# Side-chain swaps in a minibinder against KhpA

The starting design was an 87-residue minibinder that rested its second and fourth helices against a largely helical face of the bacterial RNA-binding protein KhpA.

Target sequence: MQAFLEYVVKGLVHHPEAITITPVEREGTTIYELRLHPEDVGKVIGRQGMTINAIRSLLVAGSAKKGLRCSLEIVEDKPAR

Starting binder sequence: PVEELAEALDNADFNNPQGTIERLVNRVIRVVLETDDGDERAYKRIIRRAIRLLERLAKRIKGSEDPNVRLVLRILRILIRFLEIFL

Here is the predicted structure of the unmutated complex.
């Protein structure tokens, strides 16, 4: 699932070099922590959240098919303005 | 499930991108989860057919400047890459 997320997110953003996806294991779930340039956050979320919701739905279904539980979180180290 | 995806693609409504995206995502998920994977070769053939259906619409709407159409095109590309996981 990580390669899928990397491909998708890198195609959405203006600063693909700033993308970091870090898998974190938590209670049987792999959480993919996405860090990206602050100006690209809206590009991943999309209008009314339609893009990130599609990505999350696909992540849930694809991980279930592989017998895994995965989640995606956008991580901000400080408030974005 | 592939036939239902084909119908959803034929009935894509660019004046309602949210509903169209929700239906397409759901139909692609159903292709992956509801197709019998007991025969790997047959399963992958169905996955490749789904990819071709998505690519057909993507090619038809490529180059549009309508924000709703461009959003749907972005989702189609995401769906194609998702399906490729299962090849």
């Amino acid at each position: 699932m990580q390669a899928f997320l990397e491909y998708v997110v890198k195609g959405l953003v203006h600063h693909p070099e700033a993308i970091t996806i870090t898998p974190v294991e938590r209670e049987g779930t792999t959480i993919y922590e996405l860090r990206l340039h602050p100006e690209d956050v809206g590009k991943v979320i999309g209008r009314q959240g339609m893009t990130i919701n599609a990505i999350r739905s696909l992540l849930v279904a694809g991980s279930a098919k592989k017998g895994l539980r995965c989640s995606l979180e956008i991580v901000e180290d400080k408030p974005a303005r | 499930p592939v036939e239902e995806l084909a119908e959803a693609l034929d009935n894509a409504d660019f004046n309602n991108p949210q509903g169209t995206i929700e239906r397409l995502v759901n139909r692609v998920i159903r292709v992956v989860l509801e197709t019998d994977d007991g025969d790997e070769r047959a399963y992958k053939r169905i996955i490749r057919r789904a990819i071709r259906l998505l690519e057909r619409l993507a090619k038809r709407i490529k180059g549009s400047e309508d924000p709703n159409v461009r959003l749907v095109l972005r989702i189609l590309r995401i769906l194609i890459r998702f399906l490729e996981i299962f090849l």

On binder helix 4, I78, L79, F82 and I85 covered a hydrophobic patch around target F4, V8 and L58. Helix 2 ran alongside, from target M50 to K65, where binder D37 added a salt bridge. All structures, and the effect of every swap on binding, were predicted by computer rather than measured. Each design was built from and compared with the baseline, the best design up to that point. Residues belong to the binder unless labelled as the target's.

## Y43Q/F86L

Adding Y43Q/F86L was predicted to make binding far weaker. Position 43, on helix 3, only grazed target K65 with either side chain. On helix 4, F86 had lain against that lysine, whereas leucine found no lasting partner. Helix 2 also lost contacts with target L58 and K65, suggesting a wider loosening.

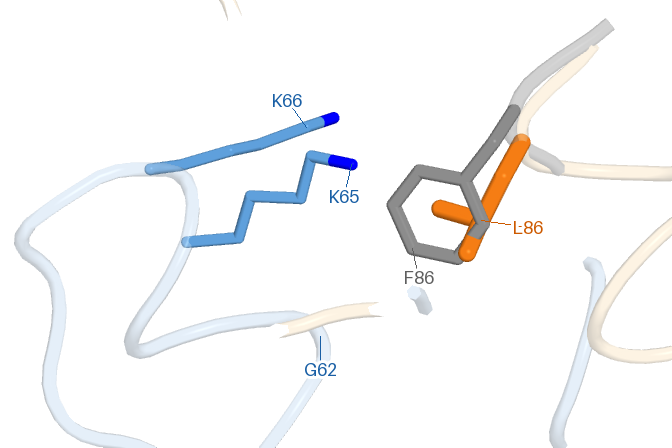
F86L near target G62, K65 and K66, with the old side chain gray, the new one orange and target residues blue. The close-ups each come from a single predicted structure, whose polar contacts are dashed; the text goes by what most predictions agree on, which may be fewer bonds.

## R74D/F86L

Predicted binding strength for R74D/F86L was far lower than for the baseline. On helix 4, R74 had reached target L12, but the short aspartate did not, and L86 again left target K65. Lost reach at either position could have contributed.

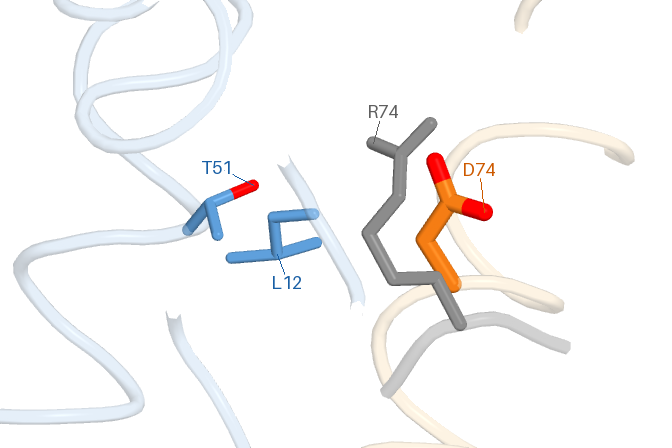
R74D with target L12 and T51.

## P17K/I85D

With P17K/I85D, the modelled complex seemed more loosely bound. K17, on helix 2, met target M50 but brought a positive charge close to target R47. D85 traded hydrophobic packing against target M1 and F4 for a salt bridge with target K66. The repulsion, the lost packing or both may have outweighed these gains.

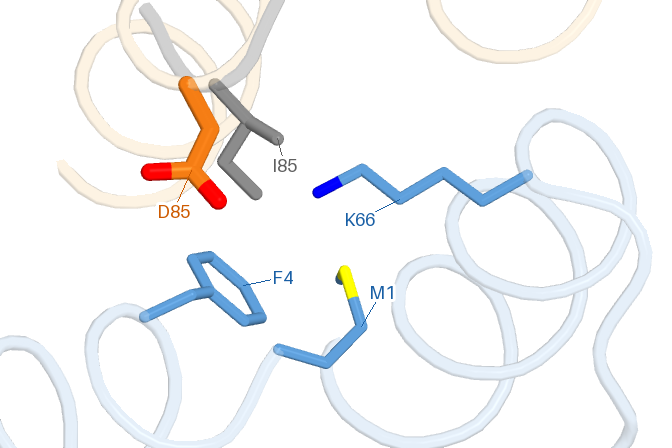
I85D with target M1, F4 and K66.

## Q18R/F82W

The predicted interaction made by Q18R/F82W gained strength, and this design became the baseline. On helix 2, R18 lay against target M50 as glutamine had. W82 kept phenylalanine's contacts with target F4, L58 and G62 and extended to target A61. It also hydrogen-bonded to the backbone of target L58, which an indole NH can do and a phenyl ring cannot. The pairing left open which swap mattered.

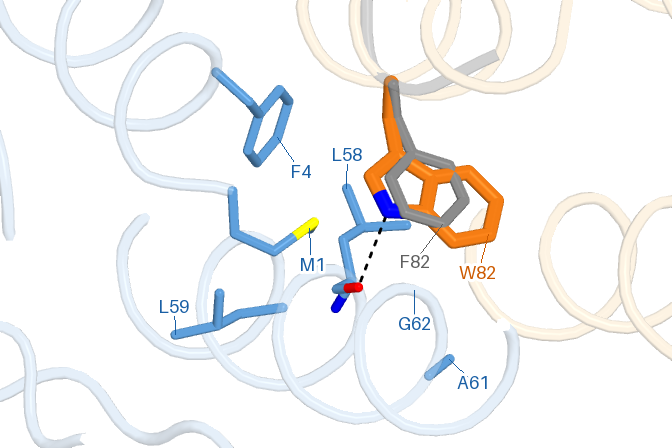
F82W among target F4, L58, A61 and G62.

## R81Q/W82F

Taken as a pair, R81Q/W82F appeared binding-neutral in the prediction and was not kept. On helix 4, Q81 gave up arginine's hydrogen bond and packing with target Y7 and touched target F4 instead. F82 lost the backbone hydrogen bond and the contact with target A61. Neither hydrogen bond therefore seemed essential.

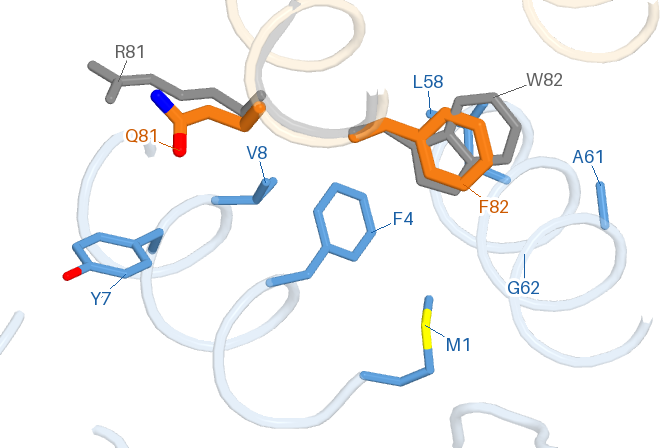
R81Q/W82F with target F4, Y7, L58 and A61.

## L71T/I78R

Against KhpA, L71T/I78R made for a far worse predicted binder. The variant could not be placed reliably, so its contacts were unknown. In the baseline, these helix 4 residues had covered nonpolar surface, L71 at target M50 and I78 at target F4 and V8. Polar or charged replacements plausibly suited that surface poorly.

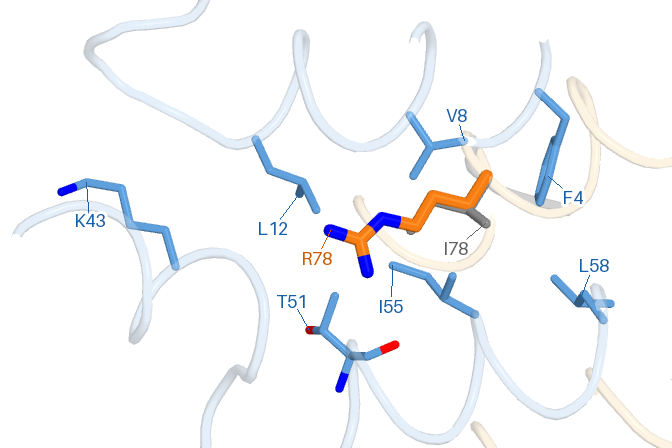
I78R laid onto the earlier design's pose, near target F4, V8, L12 and I55.

## I21V/I78A

Adding I21V/I78A was expected to weaken binding. On helix 2, V21 lost isoleucine's contact with target M50 and only brushed target A54, while A78 held target V8 but no longer reached target F4. Both swaps removed nonpolar bulk, and new contacts elsewhere with target Y7 and K66 apparently did not compensate.

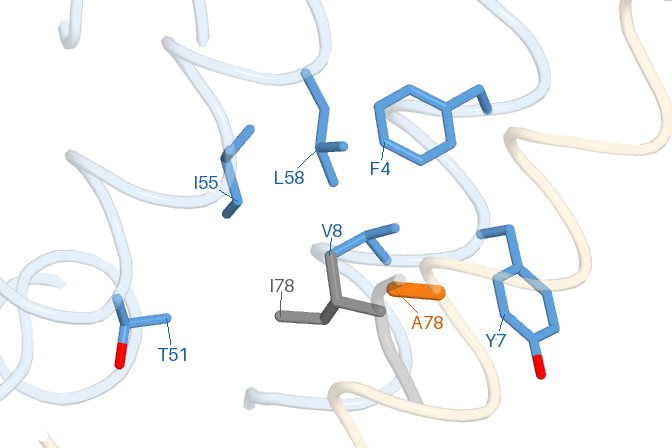
I78A with target F4, Y7 and V8.

## I29K/E65S

Computed binding strength for I29K/E65S was about level with the baseline, which stayed in place. On helix 2, I29 had touched target S57, L58 and A61. Lysine lost the leucine, kept the alanine and hydrogen-bonded to the serine, perhaps an even trade. Binder loop position 65 had no persistent target contact in either form.

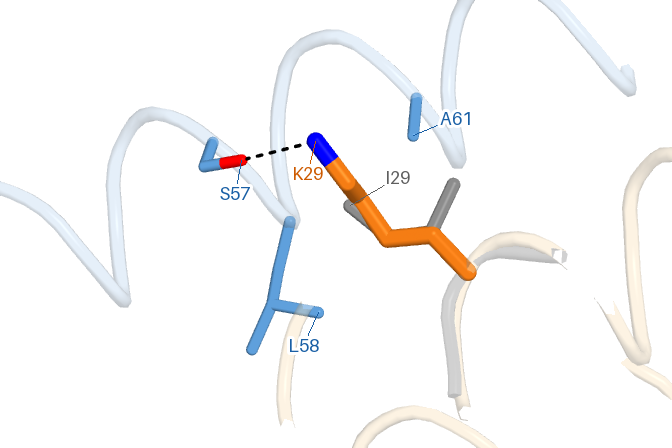
I29K with target S57, L58 and A61.

## I29L/W82L

With I29L/W82L, the modelled complex seemed far more loosely bound. No dependable binding arrangement emerged, so new contacts could not be read. Leucine may have been too small to span target F4, L58, A61 and G62 as W82 had, although altered branching at position 29 could also have mattered.

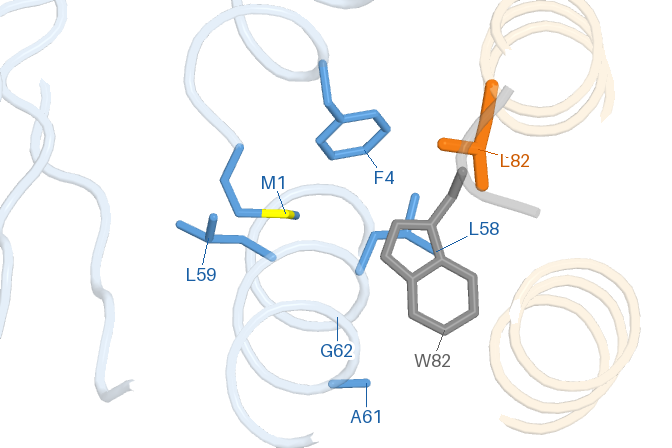
W82L with target F4, L58, A61 and G62.

## N68Y/R81Q

The predicted interaction made by N68Y/R81Q lost strength against the baseline. Both helix 4 positions gave up hydrogen bonds and were left with packing alone, Y68 against target R47 and Q81 against target Y7. Since R81Q had been tolerated alongside W82F, N68Y was the likelier cause, though it was never tested alone.

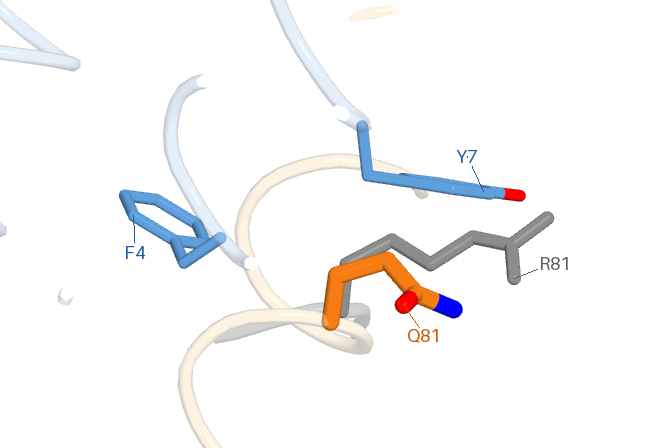
R81Q with target F4 and Y7.

## I29R/W82M

Taken together, I29R/W82M appeared to strongly disfavor predicted binding. R29 kept target S57 and A61 but lost target L58. M82 touched target M1, F4, L58 and G62, without tryptophan's hydrogen bond or its contact with target A61. Similar losses had been tolerated earlier, so the contacts explained little. Flexible methionine may have been a poor substitute for a flat ring.

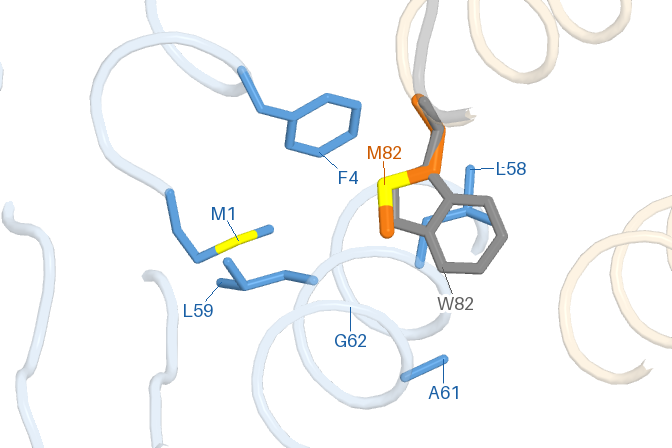
W82M with target M1, F4, L58 and G62.

## R18D/V32A

Against the target, R18D/V32A made for a much poorer binder in the prediction. D18 still met target M50, although L71 no longer did. On helix 2, A32 scarcely reached target K65, against which valine had rested. The charge reversal, the thinner packing or both may have been responsible.

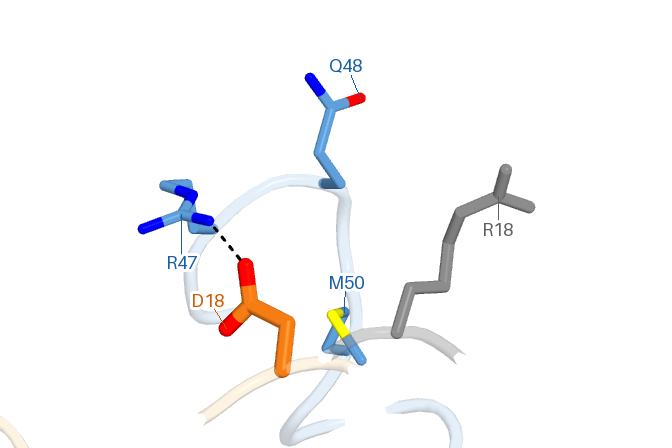
R18D with target R47, Q48 and M50.

## W82F/E84K

Adding W82F/E84K was predicted to leave binding about the same, and the baseline stood. Position 84, on helix 4, had no stable target contact with either charge, and F82 again covered target F4, L58 and G62. Phenylalanine thus seemed about as good as tryptophan, hinting that Q18R had contributed to the earlier gain, though its unchanged contact did not show how.

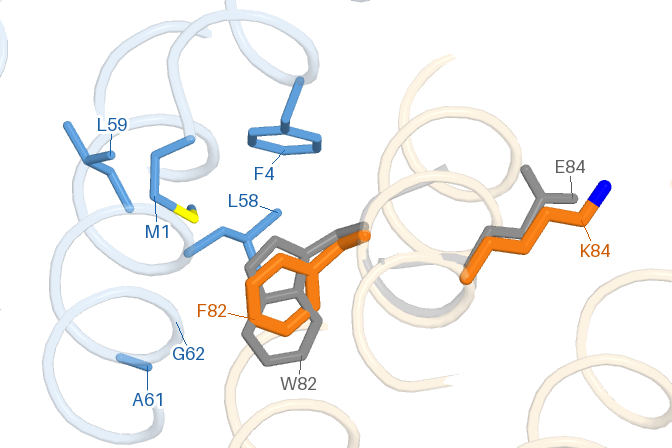
W82F/E84K, with target F4, L58, A61 and G62 drawn.

## P17M/F86R

Predicted binding strength for P17M/F86R fell far below the baseline. The variant's placement was too uncertain to interpret. P17 had only skimmed target R47 and M50, while F86 had leaned on target K65. Arginine beside that lysine could have been repelled, and replacing proline might have altered helix 2.

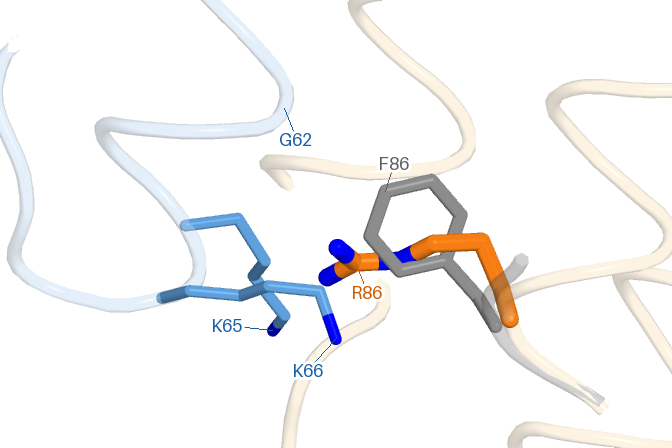
F86R laid onto the earlier design's pose, near target G62, K65 and K66.

## L33F/F86I

With L33F/F86I, the computed complex seemed less tightly bound. On helix 2, F33 added target A61 and A64 to leucine's contact with target K65. However, I86 left that lysine and only grazed target G62, and I85 lost target M1. Broader packing on helix 2 apparently failed to offset the losses on helix 4.

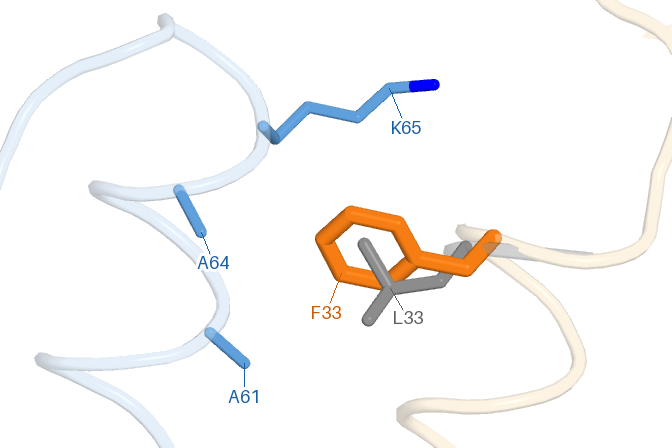
L33F with target A61, A64 and K65.

## V28A/I78F

The predicted interaction made by V28A/I78F gained strength over the baseline, and both swaps were kept. Position 28, on helix 2, made no sustained target contact before or after. F78 retained target V8 and exchanged target F4 for target L12 and I55. The larger ring probably filled this hydrophobic area better, although an indirect effect of V28A was not excluded.

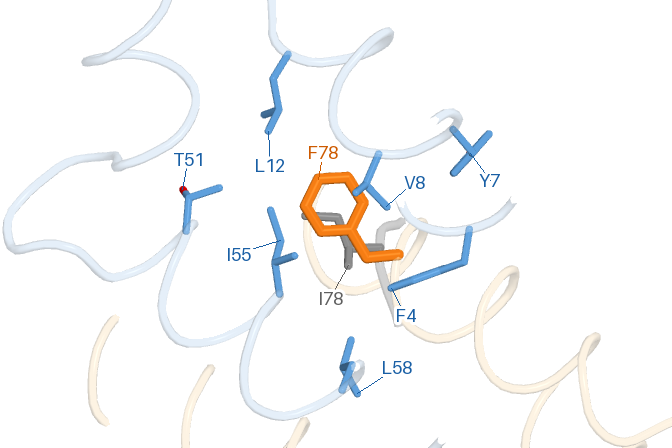
I78F with target F4, V8, L12 and I55.

## Q18R/V28A/I78F/F82W

The best design overall carried Q18R/V28A/I78F/F82W. It had a confidently modelled interface and was predicted to bind far better than the starting design.

Final binder sequence: PVEELAEALDNADFNNPRGTIERLVNRAIRVVLETDDGDERAYKRIIRRAIRLLERLAKRIKGSEDPNVRLVLRILRFLIRWLEIFL

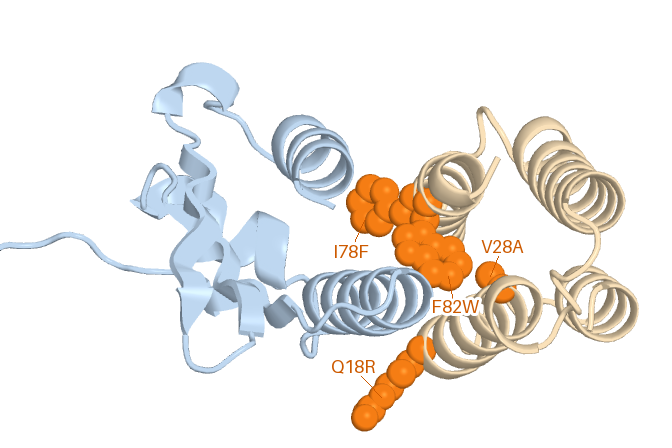
The whole final complex, with the target pale blue, the binder pale orange and the side chains of Q18R/V28A/I78F/F82W as orange spheres.

## What the predictions favored against KhpA

The predictions favored a hydrophobic, ring-rich face on helix 4: phenylalanine at 78 against target V8, L12 and I55, tryptophan or phenylalanine at 82 against target F4 and L58, and phenylalanine at 86 against target G62 and K65. Around this core, favored designs kept nonpolar I21, V32, L71 and I85, the long R74, arginine at 18 beside target M50, and N68 as a hydrogen-bond partner for target R47. Positions 29 and 81 tolerated lysine and glutamine, respectively, in some contexts.

The predictions disfavored designs that removed the ring at 82 or 86, shortened interface side chains, put charge at 78 or 85, or brought positive charge close to target R47 or K65. Because every swap came with a partner, these preferences for individual positions remained inferences.